# Reshaping a nanobody interface with a monooxygenase

Target, a monooxygenase: MHIQVINFGINVSQKDFVAEAEGVAPVFATMPGLIGKYWLGDEENGIYGGVYIWENKEACEAYKSGEVFSAVMTGMGFVDPTSKDFGVIESLTAMTT

Starting nanobody, numbered sequentially along the chain: EVQLLESGGGEVQPGGSLRLSCAASGFTVGVSYMSWYRQAPGKQREWVSTIFARGSINYAESVKGRFTISRDNAKNTLYLQMSSLRAEDTAVYYCAKLDFYIPDGQGSLKRYWGQGTLVTVKP

Structure prediction before any mutation:
């Protein structure tokens, strides 16, 4: 299991962001090796993004080499996009799952 | 078949204006993710602006307030109105269609590119 956290600001309303995102959500639902994506929003502070749950690091790296990730980070006009990924500390995680 | 044809490039003085056009066929501009990119000599192609399928618009910080993306659905054409042009805006400008799709059940994106139109801002 490998976790990726993407954050960014937006230049549109949350309503408009959600409406545009609904059109691309099926692409993420079928992304190779993606177990799930939690879509993040903090309307008060204007911070959005996703928590990506990957099967393994290799799936995350394949995504990060692809065109969808390129669009998210450079092609959609998001403000200051960041991507951080983490391995799971399995012994601690097992205690809380 | 997706086809994109850019036009409207040329030489301008600093502070000048140009309107680029991208005539599209094989798909409907008005419900597509459409973008402009540019590539200066010796540099990587960089994103300029996107108009989203539902009409939301974003710009690169370097062009915000100077460039305006728009579309004419009746003519199936994408536009980029450029104003207050600077030497650093010199580049080949490309129209692009961003196709979010699911080949063989696997989510992906394909970009379709036009041939480009050259914009030169003289010193």
């Amino acid at each position: 299991m490998h976790i990726q956290v993407i954050n960014f600001g937006i230049n549109v309303s949350q309503k408009d962001f959600v409406a545009e995102a609904e059109g691309v959500a099926p692409v993420f639902a079928t992304m190779p090796g993606l177990i799930g994506k939690y879509w993040l929003g903090d309307e008060e502070n204007g911070i959005y993004g996703g928590v990506y749950i990957w099967e393994n690091k290799e799936a995350c790296e394949a995504y990060k080499s692809g065109e969808v990730f390129s669009a998210v980070m450079t092609g959609m006009g998001f403000v200051d996009p960041t991507s951080k990924d983490f391995g799971v500390i399995e012994s601690l995680t097992a205690m809380t799952t | 078949e997706v086809q994109l044809l850019e036009s409207g490039g040329g030489e301008v003085q600093p502070g000048g204006s140009l309107r680029l056009s991208c005539a599209a066929s094989g798909f409907t501009v008005g419900v597509s993710y459409m973008s402009w990119y540019r590539q200066a000599p010796g540099k990587q192609r960089e994103w300029v602006s996107t108009i989203f399928a539902r009409g939301s618009i974003n710009y690169a910080e370097s062009v915000k307030g100077r460039f305006t993306i728009s579309r004419d659905n009746a003519k199936n054409t994408l536009y980029l109105q450029m104003s207050s042009l600077r030497a650093e805006d010199t580049a080949v400008y490309y129209c692009a269609k961003l196709d979010f799709y699911i080949p063989d059940g696997q989510g992906s994106l394909k970009r379709y590119w036009g041939q480009g139109t050259l914009v030169t801002v003289k010193p």

All structures and mutation effects described here were predicted by computation and assessed at the interface, not measured.

## CDR1 and CDR2

The first design changed nanobody tyrosine 33 to arginine, and predicted binding was reduced. This CDR1 tyrosine had rested against target Val24 and hydrogen-bonded to the backbone of target Glu20. The arginine variant could not be placed reliably, but a flexible, charged chain was plausibly a poor substitute for a ring beside valine. The starting nanobody remained the baseline.

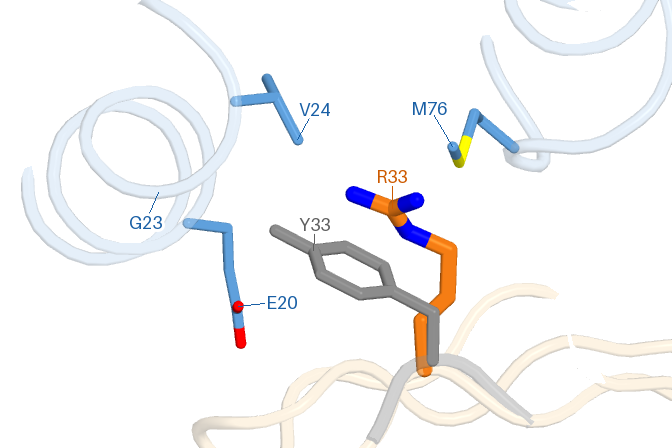
Tyrosine 33 (gray) to arginine (orange), with the variant laid onto the earlier pose and target Glu20, Gly23, Val24 and Met76 in blue. In every panel, a dashed line is a polar contact in that particular model; the text follows the consensus of the predictions, so the two can differ.

Mutating arginine 54 to lysine in CDR2 improved predicted binding. Like arginine, lysine lay against target Ala19 and Glu20 and hydrogen-bonded to Glu20 through its backbone. It also added a hydrogen bond to the backbone of Ala19, suggesting that its compact amine fitted this spot better than arginine's broad tip. This design became the baseline.

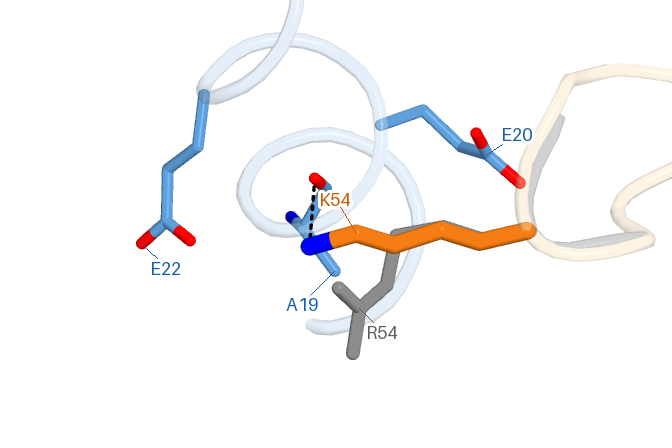
Arginine 54 to lysine, beside target Ala19, Glu20 and Glu22.

When the new lysine 54 was changed to phenylalanine, computed binding went down sharply. No dependable model of the complex emerged. A phenyl ring has neither a hydrogen-bond donor for target Ala19 nor a positive charge to complement the nearby glutamates, which may explain the loss. Lys54 was kept.

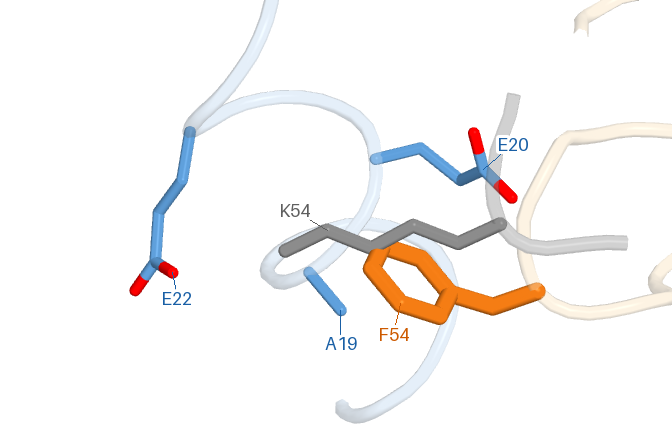
Lysine 54 to phenylalanine, beside target Ala19, Glu20 and Glu22.

## CDR3 and the CDR2 turn

In CDR3, glycine 107 to arginine was predicted to destabilize the complex severely. The glycine's backbone had hydrogen-bonded to both the backbone and the side chain of target Thr30. So close an approach probably left little room for arginine, although the variant's position was too uncertain to confirm a clash. The baseline stood.

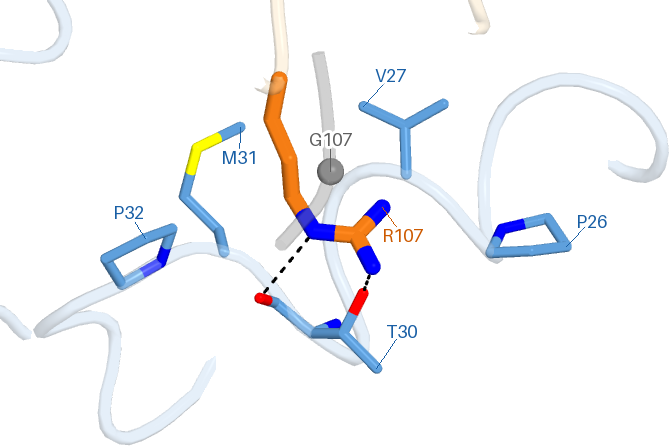
Glycine 107 to arginine, with target Pro26, Val27, Thr30, Met31 and Pro32.

Changing leucine 98 to tyrosine, also in CDR3, greatly reduced predicted binding. Leucine had only grazed target Ala71 and Met76, and the variant had no reliable bound structure, so the contacts did not explain the drop. The larger ring may have disturbed the base of the loop. Leu98 stayed.

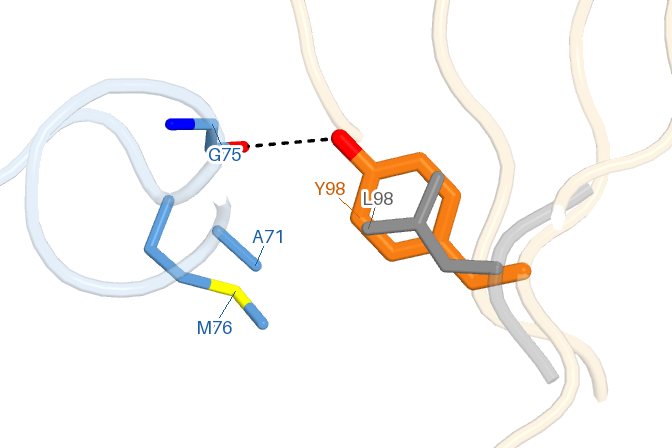
Leucine 98 to tyrosine, near target Ala71, Gly75 and Met76.

Back in CDR2, lysine 54 to glycine was expected to hurt binding badly. The model could not settle on a placement. Glycine removed the side chain that had lain along target Ala19 and Glu20, and may also have loosened the loop. Together with the arginine and phenylalanine results, this suggested a preference for a long, positively charged residue, and lysine was retained.

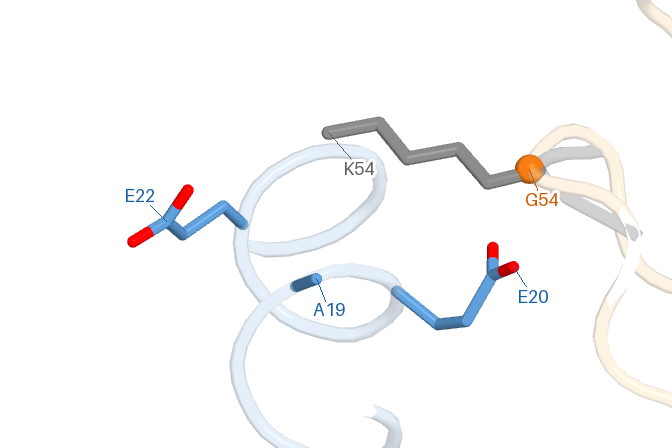
Lysine 54 to glycine, beside target Ala19, Glu20 and Glu22.

At the neighboring nanobody position, alanine 53 to serine sent computed binding steeply down. Alanine had made only glancing contact with target Glu20, and the serine variant lacked a trustworthy pose. Lost contacts could hardly account for this; perhaps the hydroxyl competed for hydrogen bonds that shaped the turn. The mutation was dropped.

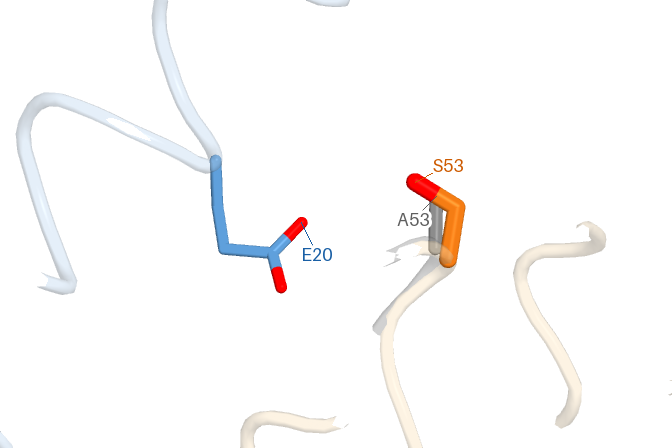
Alanine 53 to serine, near target Glu20.

Alanine 53 to proline was predicted to stabilize the complex. Proline brushed target Glu20 as lightly as alanine had, so no new contact explained the gain. Because its ring restricts the backbone, it may have held CDR2 in a shape suited to binding. Pro53 joined Lys54 in the baseline.

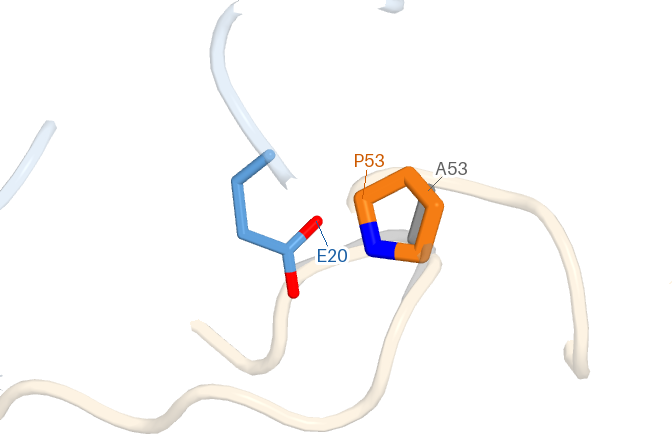
Alanine 53 to proline, near target Glu20.

The next design combined serine 56 to threonine, glutamine 106 to glutamate and arginine 111 to tyrosine, and computed binding went up. Thr56 preserved serine's hydrogen bonds and packing with target Glu20 and, with its extra methyl group, also reached target Val12. Glu106 lay against target Pro32, as glutamine had. Tyr111 traded arginine's salt bridge with target Glu67 for packing against the same residue. The gain could not be assigned to any one mutation, and all three were carried forward.

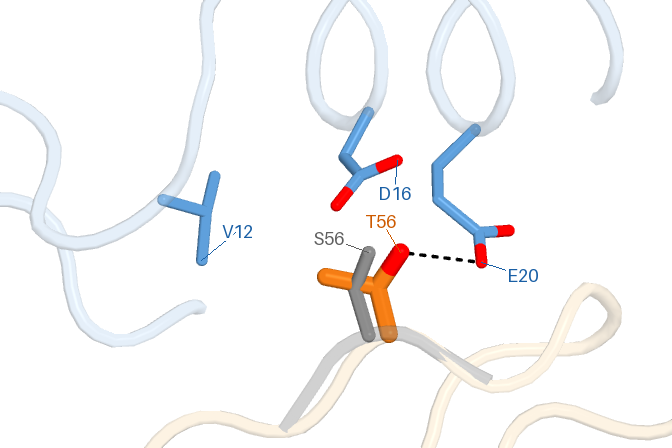
Serine 56 to threonine, with target Val12, Asp16 and Glu20.

## Around target Thr30, Met76 and Glu20

With nanobody glycine 107 changed to phenylalanine, predicted binding fell far below the baseline. No credible bound arrangement was found. Since a neutral ring fared poorly, as charged arginine had, bulk seemed the likelier obstacle to the backbone hydrogen bonds with target Thr30. Gly107 stayed.

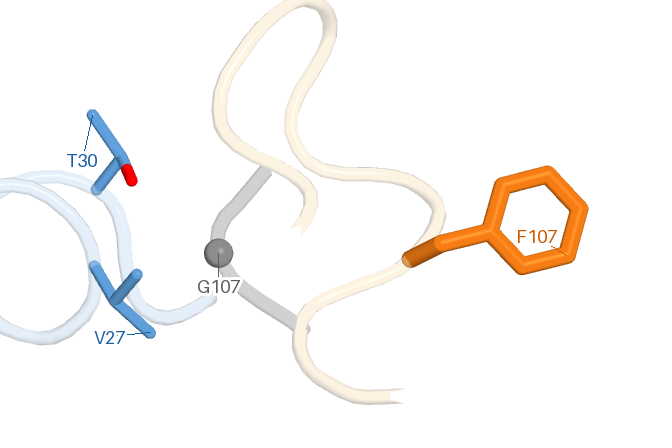
Glycine 107 to phenylalanine, with the variant laid onto the earlier pose beside target Val27 and Thr30.

Nearby in CDR3, glycine 105 to leucine was expected to hurt binding considerably. Glycine had just skimmed target Thr30, and leucine found no lasting contact. Elsewhere, nanobody Asn58 gained a hydrogen bond to the backbone of target Gly77, but Thr50 lost its bond to target Gly75 and Glu106 left target Pro32. These scattered changes suggested that altering the loop had shifted how the nanobody sat. The mutation was not kept.

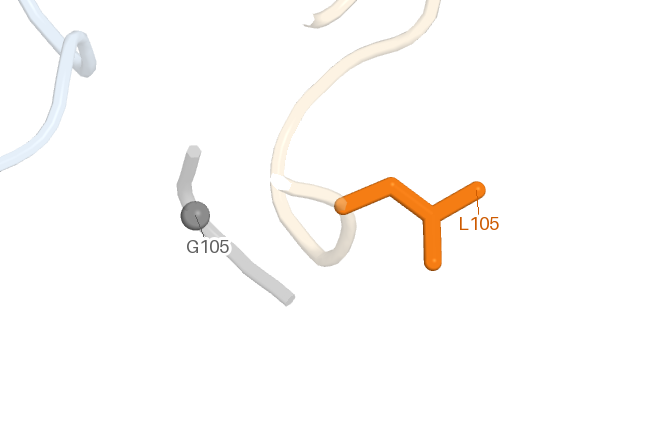
Glycine 105 to leucine, with the old binder laid onto the new pose and no target residue close enough to draw.

Mutating phenylalanine 52 to tyrosine in CDR2 strongly reduced predicted binding. The ring still lay against target Glu20 and Met76 and gained a hydrogen bond to the Met76 backbone. Nanobody Tyr33, Thr56 and Asn58 also added contacts with target Met76, Asp16 and Gly77, respectively. However, nanobody Trp47 and Thr50 lost their hydrogen bonds to the backbone of target Gly75, and Asn58 lost its bond to Met76. The hydroxyl apparently disrupted a network worth more than it contributed, and Phe52 remained.

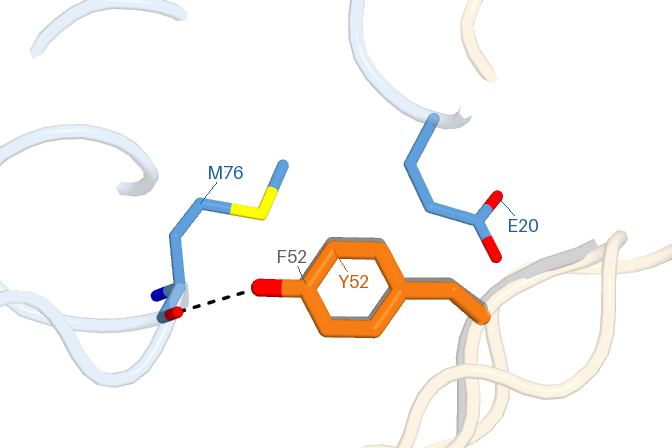
Phenylalanine 52 to tyrosine, with target Glu20 and Met76.

Together, proline 53 to asparagine, asparagine 58 to arginine and phenylalanine 100 to tyrosine were predicted to destabilize the complex greatly. In the baseline, Pro53 had lightly touched target Glu20, Asn58 had bonded to the backbone of target Met76 and lain against Gly77, and Phe100 had nestled among target Val24, Val27 and Met76. The variant gave no reliable structure. A looser turn, an oversized arginine or a hydroxyl in a nonpolar patch could each have been responsible, and none of the mutations was retained.

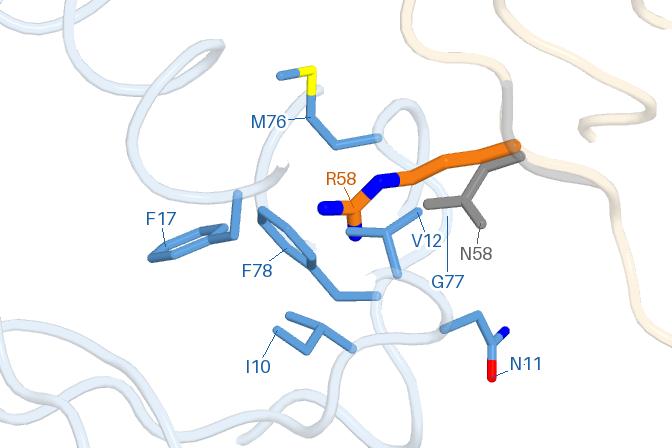
Asparagine 58 to arginine, with target Ile10, Asn11, Val12, Phe17, Met76, Gly77 and Phe78.

After nanobody glycine 55 was changed to tyrosine, computed binding dropped heavily. The glycine's backbone had hydrogen-bonded to target Glu20, while the variant's contacts could not be established. Glycine readily adopts backbone angles that strain other residues, and the CDR2 turn may have depended on that freedom. The baseline was left as it was.

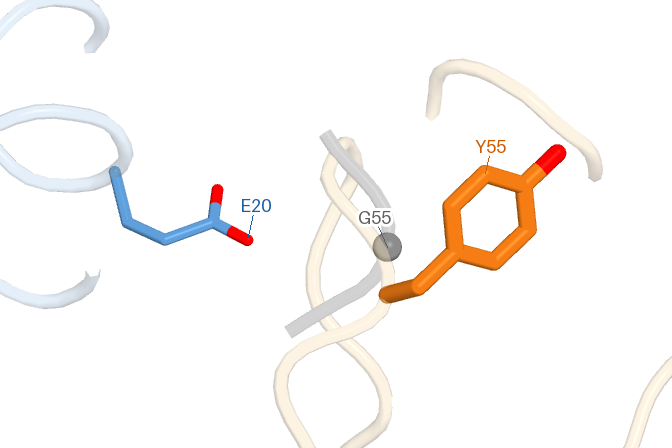
Glycine 55 to tyrosine, near target Glu20.

## The CDR3 loop and the CDR2 aromatic ring

Leucine 109 to asparagine in CDR3 reduced predicted binding by a wide margin. Leucine had leaned on target Glu67 and Val68, whereas asparagine reached only Val68. Along the loop, Ile102 lost target Pro26, Glu106 lost target Pro32, and Gly107 lost its bond to the backbone of target Thr30. New contacts from nanobody Tyr33, Asn58 and Phe100 did not compensate. Leucine, which was kept, seemed to act as a hydrophobic anchor for the loop.

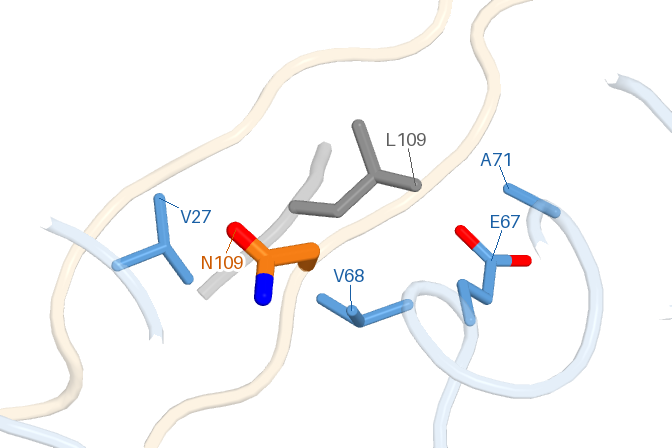
Leucine 109 to asparagine, with target Val27, Glu67, Val68 and Ala71.

Changing nanobody glycine 107 to tryptophan was expected to hurt binding severely. As with arginine and phenylalanine, the complex could not be modelled with confidence. All of these results fitted a backbone lying too close to target Thr30 to admit a large side chain, though small ones went untested. Glycine again stayed.

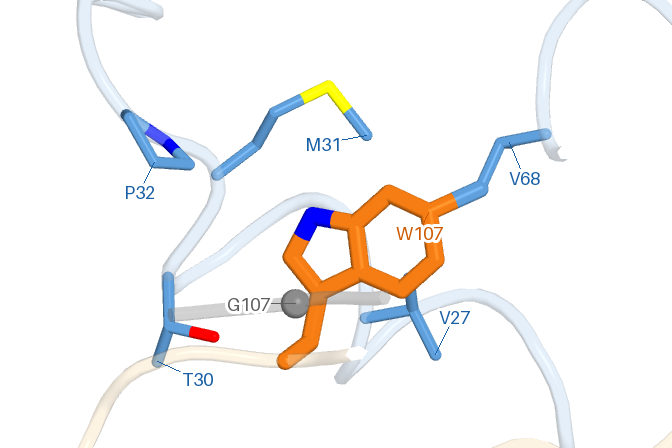
Glycine 107 to tryptophan, with target Val27, Thr30, Met31, Pro32 and Val68.

When nanobody isoleucine 102 was mutated to aspartate, computed binding went far down. Isoleucine had covered target Pro26, Val27 and Thr30. Aspartate kept only Thr30, although it formed a hydrogen bond there. That bond probably could not repay the lost packing and the cost of drawing a charge out of water onto a largely nonpolar surface. Ile102 was retained.

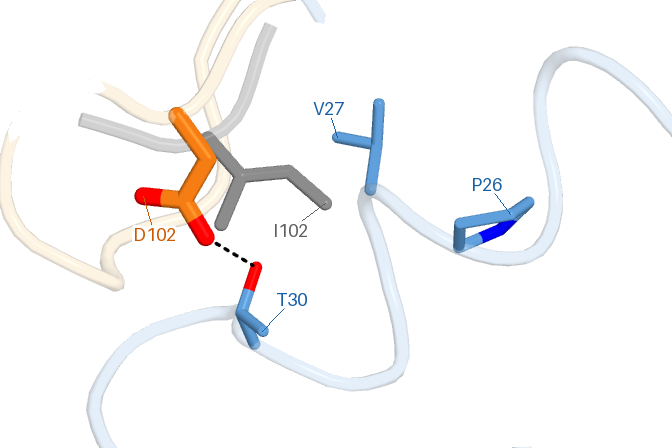
Isoleucine 102 to aspartate, with target Pro26, Val27 and Thr30.

One position along, proline 103 to glutamate was expected to help binding. Neither residue touched the target consistently, so the contacts offered no explanation. Glutamate may have let CDR3 relax into a better shape, or simply suited a position facing water. Glu103 entered the baseline.

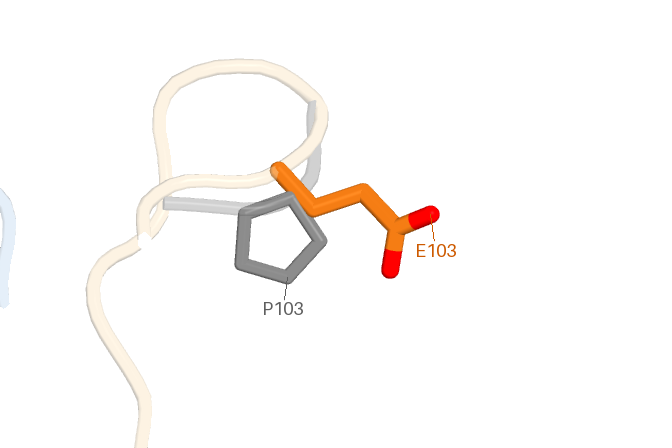
Proline 103 to glutamate, with no target residue close enough to draw.

In CDR2, phenylalanine 52 to histidine was predicted to destabilize the complex markedly. Phenylalanine had pressed against target Glu20 and Met76, and the histidine variant had no convincing placement. Both histidine and tyrosine brought polar atoms to this position, suggesting that it needed a wholly nonpolar ring. Phe52 was kept.

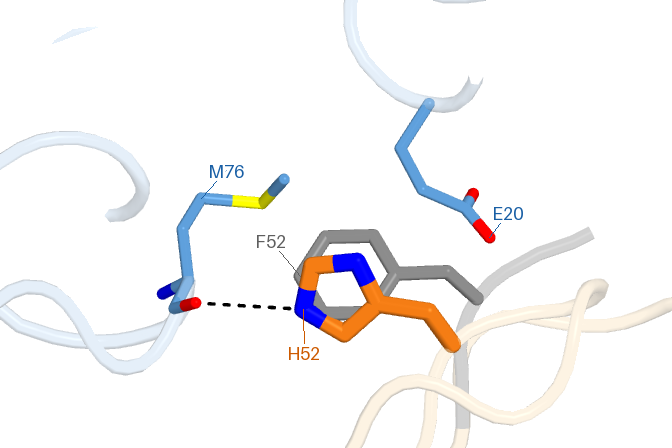
Phenylalanine 52 to histidine, with target Glu20 and Met76.

## The whole interface

The best design carried alanine 53 to proline, arginine 54 to lysine, serine 56 to threonine, proline 103 to glutamate, glutamine 106 to glutamate and arginine 111 to tyrosine. Its complex was modelled with confidence, and its predicted binding was greatly improved over the start.

Final nanobody: EVQLLESGGGEVQPGGSLRLSCAASGFTVGVSYMSWYRQAPGKQREWVSTIFPKGTINYAESVKGRFTISRDNAKNTLYLQMSSLRAEDTAVYYCAKLDFYIEDGEGSLKYYWGQGTLVTVKP

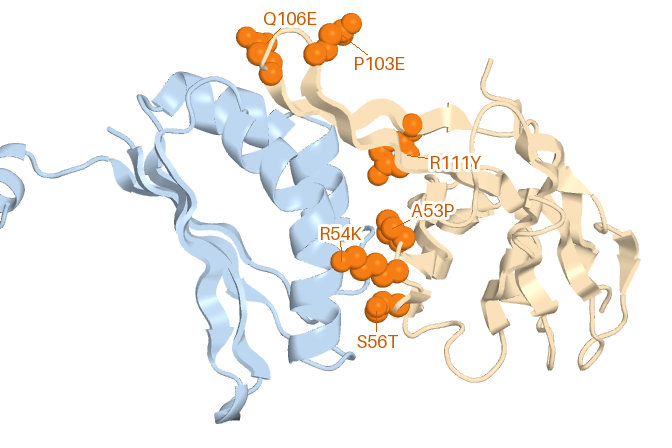
The final complex, with the target in pale blue, the nanobody in pale orange and the side chains that differ from the start as orange spheres.

Around target Glu20, the predictions favored a CDR2 turn with proline at 53, lysine at 54, glycine at 55 and a small hydroxyl-bearing residue at 56. The backbones of residues 54 to 56 and the Thr56 hydroxyl all hydrogen-bonded to that glutamate. In the final model, Lys54 also formed a salt bridge with target Glu22.

At the target loop from Gly75 to Gly77, they favored a nonpolar Phe52 beside intact hydrogen bonds from nanobody Trp47, Thr50 and Asn58 to the target backbone. In CDR3, the preferred arrangement was hydrophobic: Phe100 against target Val24, Val27, Val68 and Met76, Ile102 across target Pro26, Val27 and Thr30, and Leu109 on target Glu67 and Val68. Gly107 brought the nanobody backbone up to Thr30. Glu103 was favored without a steady contact, while Thr56, Glu106 and Tyr111 were supported only as a group.

The predictions argued against bulky replacements for nanobody Gly55, Gly105 and Gly107, polar substitutes for Phe52, Ile102 and Leu109, and the loss of a long, positive side chain at 54. They also disfavored arginine at 33, serine at 53 and tyrosine at 98. An added hydrogen bond was favored when the existing contacts survived, as with Lys54, but not when it came at the expense of packing or established bonds, as with Asp102 and Tyr52.